Nanobody mutations against a Streptomyces acyl carrier protein

Our target is an acyl carrier protein from Streptomyces: MSTNLERVRKVLAGHCELPPQGIDAQTSLVALDLDSLTMMEIGFGLEREFRTSVDDDALSDVTTVGDLVRIVESCLSPG

Our starting nanobody, numbered sequentially along its chain: QVQLQESGGGLVQPGGSLRLSCAASGTITDDDGLGWYRQAPGKERELVASIRRGDRTDYAESVEGRFTISRDNVKNTLYLQMNSLKPEDTAMYYCRDFYYGSWGQGTQVTVSS

Structure prediction before any mutation:
């Protein structure tokens, strides 16, 4: 069972080169050199991974990988 | 990973139509985000059309009203219907899967009289 961080990392890996030592919640998205188009594409991938809609505007405010995880978690329905 | 294979490109006169197909090696469902991009010589690759979870679609302003993206989840295929083609639409067209980040190899569309 993957953590939400690992699930987000899987989607990120398809859109940018990740450090070989791995990433964590504090890893800066700016340091990954992601532009706004790539962030939107990542959002679409996250919708598939987590089976939830992700608001494009919410993605404009993220700065770290942990921010992405929190946005995705806020979109999930109570189980 | 998913493998993507584009087809349907070719040479067409201005005002003509083409339908591009992108066959996926895996299952496509209503949750998948997929898109069509194009790259003309000397230009950057640009997003032309996308379809995302819930069948929500978006189009570049330059193609809106002329192009239609769709997917067939039974055939695991993404389509781009291109109508009223212009010389400016000449480019290599690529499909992309937003989950894995995979690209197809491309299909050439040439619009010339």
């Amino acid at each position: 069972m993957s953590t939400n961080l690992e699930r987000v990392r899987k989607v990120l890996a398809g859109h940018c080169e990740l450090p070989p030592q791995g990433i964590d919640a504090q890893t800066s998205l700016v340091a990954l050199d992601l532009d706004s188009l790539t962030m939107m594409e990542i959002g679409f991938g996250l919708e598939r991974e987590f089976r939830t809609s992700v608001d494009d505007d919410a993605l404009s405010d993220v700065t770290t990988v942990g921010d992405l995880v929190r946005i995705v978690e806020s979109c999930l329905s109570p189980g | 990973q998913v493998q993507l294979q584009e087809s349907g490109g070719g040479l067409v006169q201005p005002g003509g139509s083409l339908r591009l197909s992108c066959a996926a090696s895996g299952t496509i469902t209503d949750d998948d985000g997929l898109g069509w991009y194009r790259q003309a010589p000397g230009k950057e690759r640009e997003l032309v059309a996308s379809i995302r979870r819930g069948d929500r679609t978006d189009y570049a302003e330059s193609v809106e009203g002329r192009f239609t993206i769709s997917r067939d989840n039974v055939k695991n295929t993404l389509y781009l219907q291109m109508n009223s083609l212009k010389p400016e639409d000449t480019a290599m067209y690529y499909c992309r899967d937003f989950y894995y980040g995979s690209w197809g190899q491309g299909t050439q569309v040439t619009v010339s009289s």

All structures and binding effects here are computed, and it would take experiments to confirm them.

1. We begin with R53→Y in the binder's CDR2 and F98→Y in CDR3. R53 lies against target E47, R51 and T52, hydrogen-bonding to S53 and the R51 backbone. F98 rests on target E41 and F44, its backbone bonded to H15. This mutant should bind more avidly than the start, and becomes the template. Y53 trades the S53 bond for packing, and Y98 adds packing on H15. Either could explain the gain.

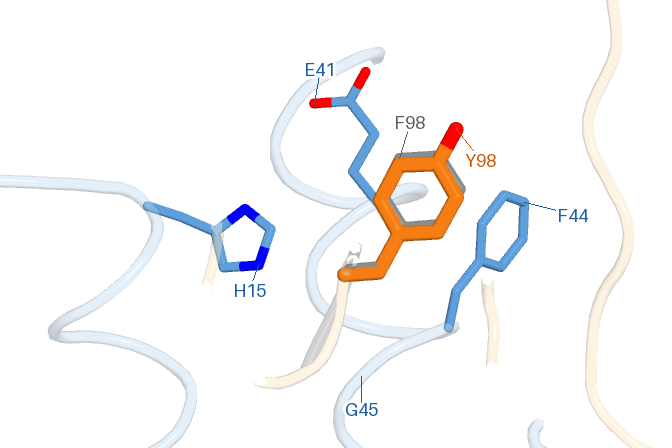
F98→Y near target H15, E41 and F44, with the old side chain gray, the new orange and target residues blue. These views use one predicted model apiece and draw its polar contacts as dashes; the description keeps to bonds found in a majority of the models.

2. Next come S50→N and R52→P in CDR2. S50 grazes target F44, while R52 leans on F44, forms salt bridges with E47 and D56, and hydrogen-bonds to the V54 backbone. When both are introduced, the predicted complex is far weaker. No reliable pose emerges, plausibly because proline cannot supply arginine's network, though N50 may contribute.

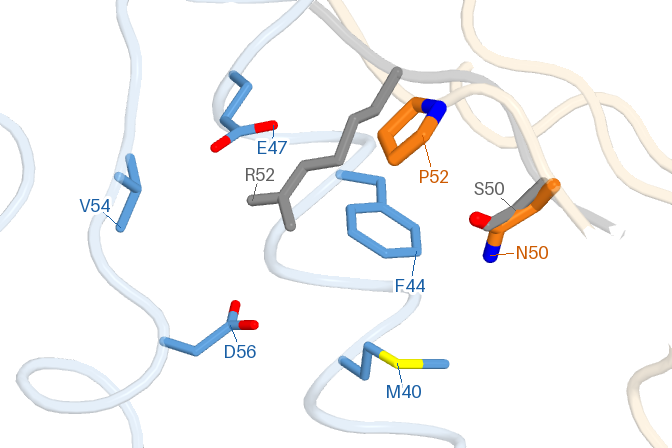
S50→N and R52→P near target F44, E47 and D56.

3. Now take Y53→L and Y98→M. Y53 covers target E47 and the R51–S53 loop, and Y98 covers target H15, E41 and F44. Where these mutations are made, predicted affinity falls steeply. The binder's placement becomes uncertain. Perhaps aliphatic chains cannot replace a flat ring at one or both sites.

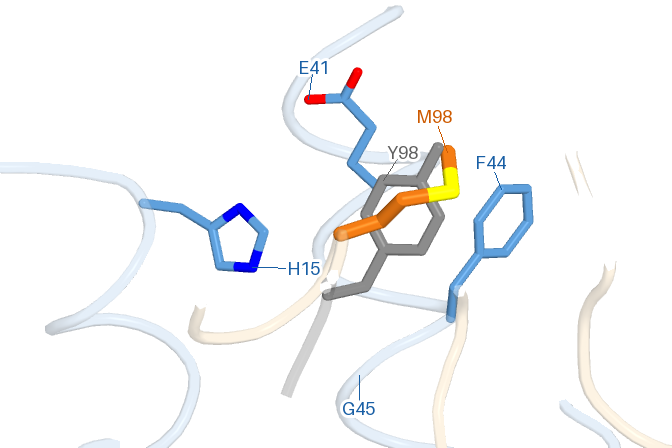
Y98→M laid onto the template's pose, near target H15, E41 and F44.

4. Y98→G alone removes the ring lying on target H15, E41 and F44. This mutant should bind far less avidly than the template. It has no dependable pose, and glycine probably both sacrifices packing and loosens CDR3.

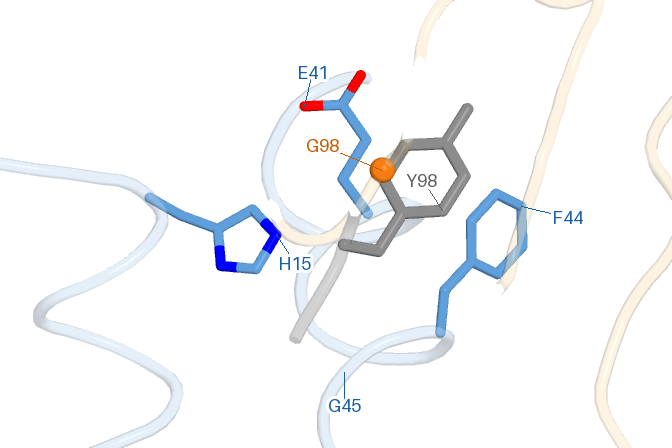
Y98→G near target H15, E41 and F44.

5. R52→K keeps the positive charge that pairs with target E47 and D56. With lysine introduced, the modelled complex is much weaker, and its geometry is unresolved. Charge alone seems insufficient: arginine's broad guanidinium group can engage several partners in a way lysine's amine cannot.

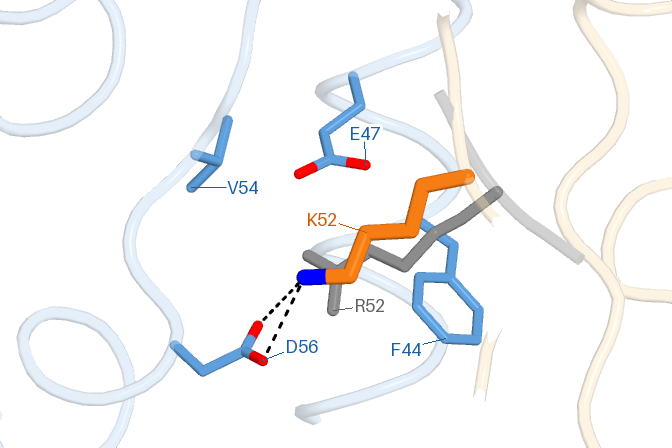
R52→K near target F44, E47, V54 and D56.

6. This candidate combines R52→W with Y99→P in CDR3. R52 bridges target E47 and D56, while Y99 nestles among target K10, V11, R48 and E49, hydrogen-bonding to all but V11. Computed affinity drops sharply. We get no trustworthy pose, but either mutation could dismantle a set of polar contacts.

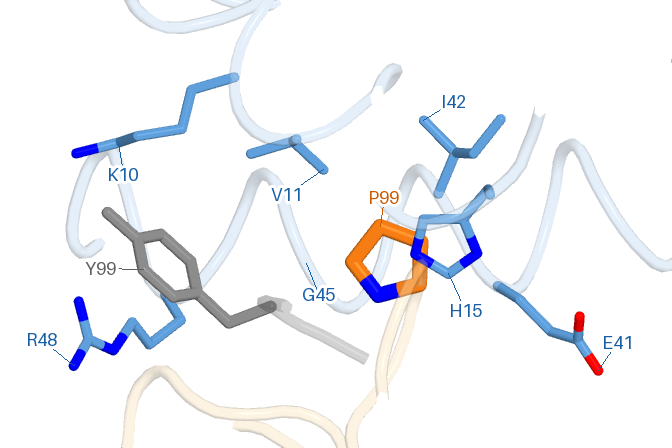
Y99→P laid onto the template's pose, near target K10, V11 and R48.

7. D31→R reverses a CDR1 charge paired with target R51, and Y53→H shrinks the ring on that same target loop. The mutant should bind much less avidly. Its pose is unsettled. Repulsion from target R51 is a reasonable guess, though we cannot separate it from the histidine's effect.

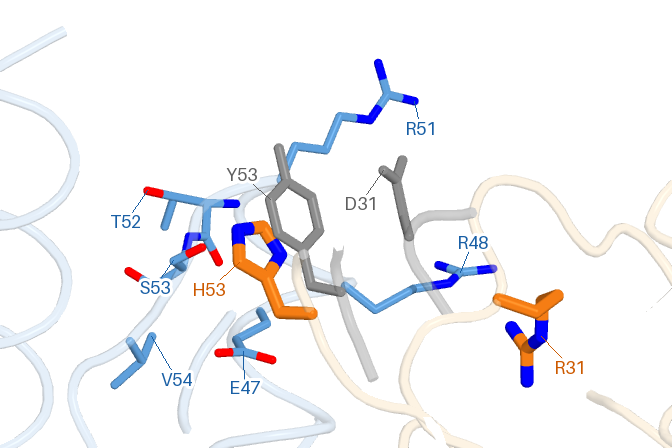
D31→R and Y53→H laid onto the template's pose, near target E47, R51 and T52.

8. Consider Y98→L with G101→A, both in CDR3. Y98 sits on target H15, E41 and F44, and G101 skims target G14 and H15. When both are introduced, the complex is expected to be far weaker. No clear binding mode appears. The missing ring, the added methyl group or both may be responsible.

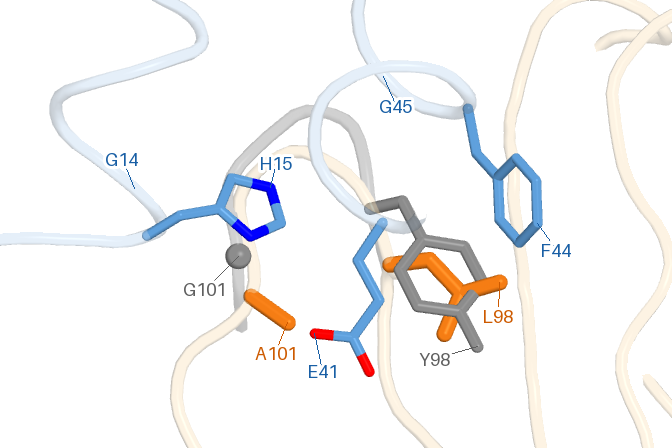
Y98→L and G101→A laid onto the template's pose, near target G14, H15 and F44.

9. S50→P and Y100→W alter marginal contacts: S50 brushes target F44, and Y100 in CDR3 brushes target G14 and R48. Here predicted affinity climbs, and both mutations enter the template. P50 now presses on target F44, while W100 only grazes G14. Proline's nonpolar ring plausibly suits phenylalanine, but neither mutation is tested alone.

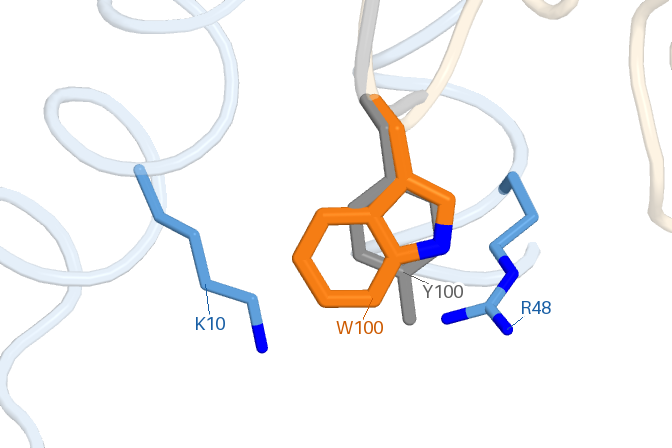
Y100→W near target K10 and R48.

10. R56→E reverses a CDR2 charge that forms a salt bridge with target E47. This mutant should bind less avidly than the template. E56 finds no lasting partner, presumably because the acidic patch that attracts arginine repels glutamate.

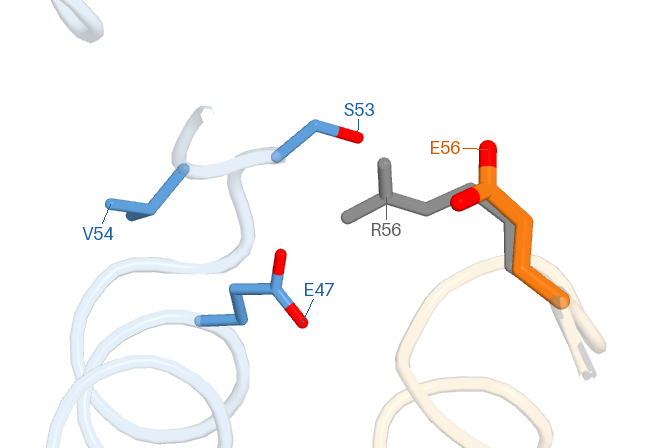
R56→E near target E47, S53 and V54.

11. Now we pair Y99→K with G101→S. Y99 lies among target K10, V11, R48 and E49, with G101 just reaching target G14 and H15. The predicted complex is much weaker. Both new residues merely brush target G14. Binder D30 and D32 gain backbone hydrogen bonds to target R48, but D32 loses its salt bridge. Vacating the tyrosine's site probably hurts, and serine may too.

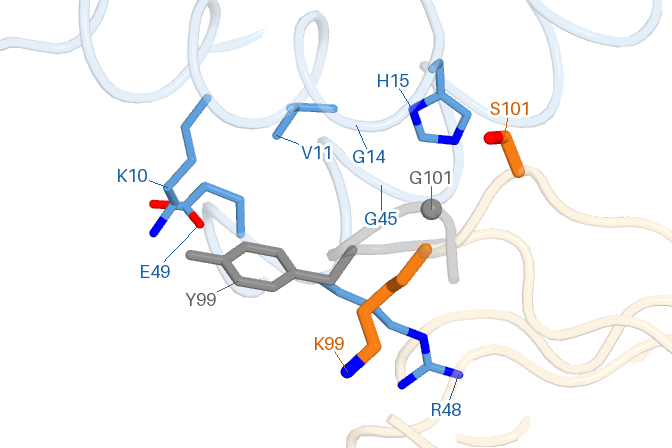
Y99→K and G101→S near target K10, G14, R48 and E49.

12. Y99→L puts a purely hydrophobic chain in place of the ring bonded to target K10, R48 and E49. Modelled affinity plunges. L99 touches target G45 and R48, but those hydrogen bonds and the V11 contact are gone. The site appears to need tyrosine's reach and hydroxyl group.

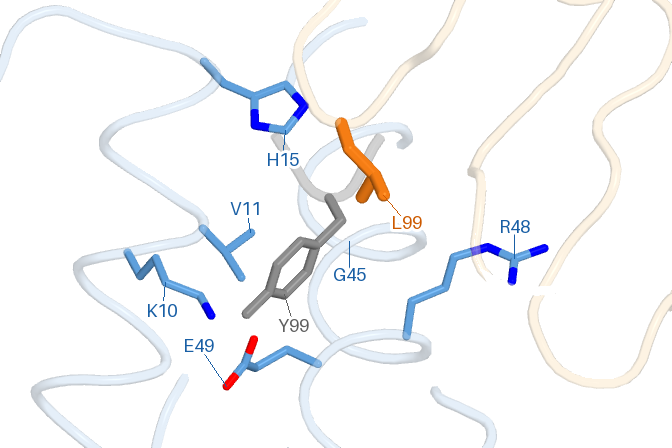
Y99→L near target K10, G45, R48 and E49.

13. D31→Q neutralizes the partner of target R51, while Y98→D replaces the ring on target E41 and F44. This candidate should bind far less avidly. Target R48 now bonds to the Q31 backbone and pairs with D98, losing its salt bridge to binder D32. D98 leaves target F44 and puts an acid beside E41, which may outweigh the new bonds.

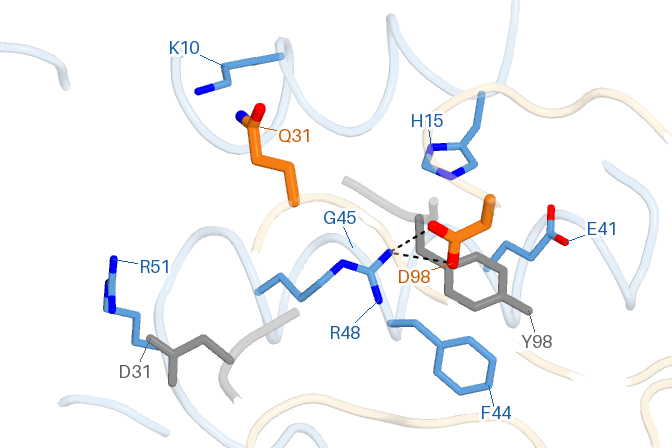
D31→Q and Y98→D near target E41, F44, R48 and R51.

14. Next are Y98→P, at the contact with target E41 and F44, and G101→Y, beside target G14 and H15. With both introduced, the computed complex is far weaker. Y101 settles against target H15 and C16, but P98 retains only E41, and binder D31 and D32 lose their salt bridges. The added ring apparently cannot compensate.

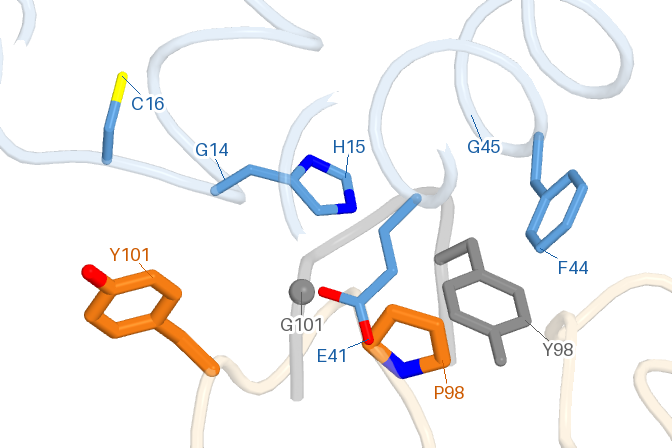
Y98→P and G101→Y near target H15, C16, E41 and F44.

15. Y98→P now comes alone, replacing the same ring on target E41 and F44. Predicted affinity falls a long way. P98 keeps E41 and the backbone bond to target H15 but loses F44, and neighboring Y99 loses its bond to target K10. This suggests that the aromatic ring also helps seat CDR3.

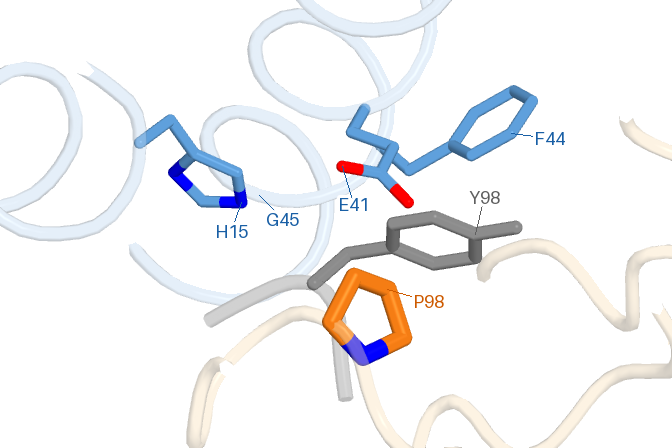
Y98→P near target H15, E41 and F44.

16. Y53→Q changes the residue that covers target E47, R51 and T52 and bonds to the R51 backbone. The mutant should bind less avidly than the template. Q53 hydrogen-bonds to target S53 but lets go of R51. Holding R51 with a broad ring seems worth more than those new bonds.

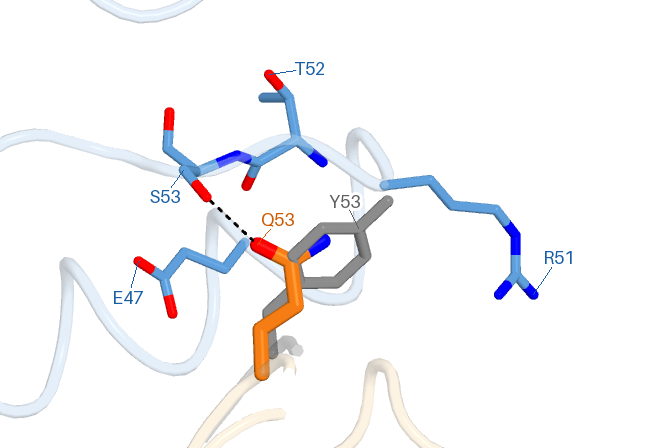
Y53→Q near target E47, R51, T52 and S53.

17. R96→F replaces a CDR3 arginine that forms a salt bridge with target E41. When it is introduced, the predicted complex is tighter, and this candidate becomes the template. F96 lies against target H15 and E41, while binder D31 and L47 gain packing on target R51 and M40, respectively. This packing may repay more than the salt bridge, whose charges are costly to desolvate.

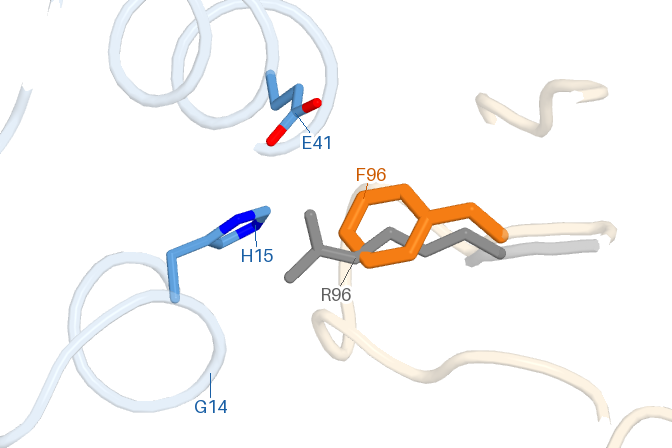
R96→F near target G14, H15 and E41.

18. G101→S adds a small polar side chain where the binder skims target G14 and H15. Expected affinity drops heavily. S101 hydrogen-bonds to target E41, but framework Y37 loses its own bond there, and F96 leaves target H15. Even a small side chain here seems to shift the surrounding fit.

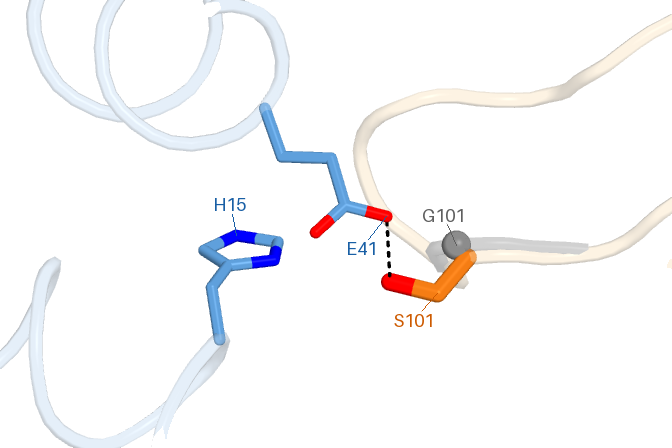
G101→S near target H15 and E41, with the template laid onto the new pose.

19. R56→K alters the partner of target E47, and Y98→R replaces the ring on target E41 and F44. This mutant should bind much less avidly. Without a credible pose, contacts cannot tell us why, although the result fits the other losses of an aromatic residue at binder position 98.

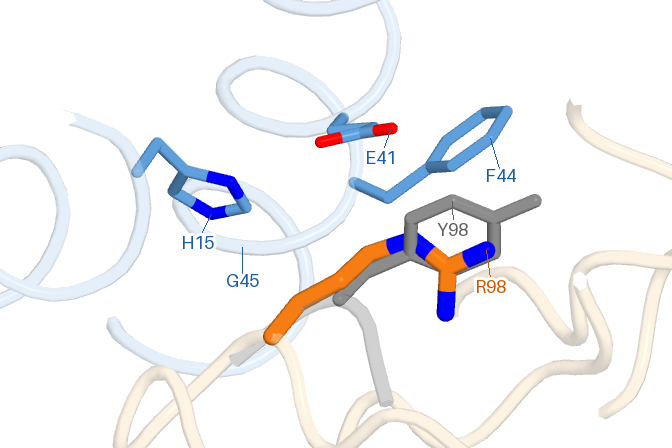
Y98→R near target H15, E41 and F44.

Our best design is candidate 17, carrying S50→P, R53→Y, R96→F, F98→Y and Y100→W. Its interface is modelled with confidence, and it is predicted to bind far better than the start.

Its sequence is: QVQLQESGGGLVQPGGSLRLSCAASGTITDDDGLGWYRQAPGKERELVAPIRYGDRTDYAESVEGRFTISRDNVKNTLYLQMNSLKPEDTAMYYCFDYYWGSWGQGTQVTVSS

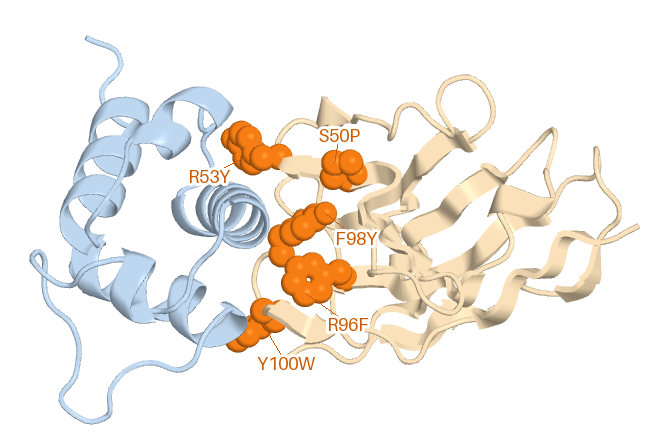
The final complex, with the target pale blue, the binder pale orange and side chains changed from the start as orange spheres.

So what does this target want? The predictions favor an aromatic CDR3: F96 against target H15 and E41, Y98 on target E41 and F44, and Y99 hydrogen-bonding to target K10 and E49. In CDR2 they favor arginine at 52 for target E47 and D56, a positive residue at 56, and tyrosine at 53 along the target's R51 loop. The best design also keeps D31 and D32 opposite target R51 and R48, with framework Y37 and L47 meeting target E41 and M40. Binder P50 and W100 are supported only as a pair. The predictions argue against removing the binder's rings at 98 or 99, substituting even lysine at 52, placing an acid at 56, or giving G101 a side chain.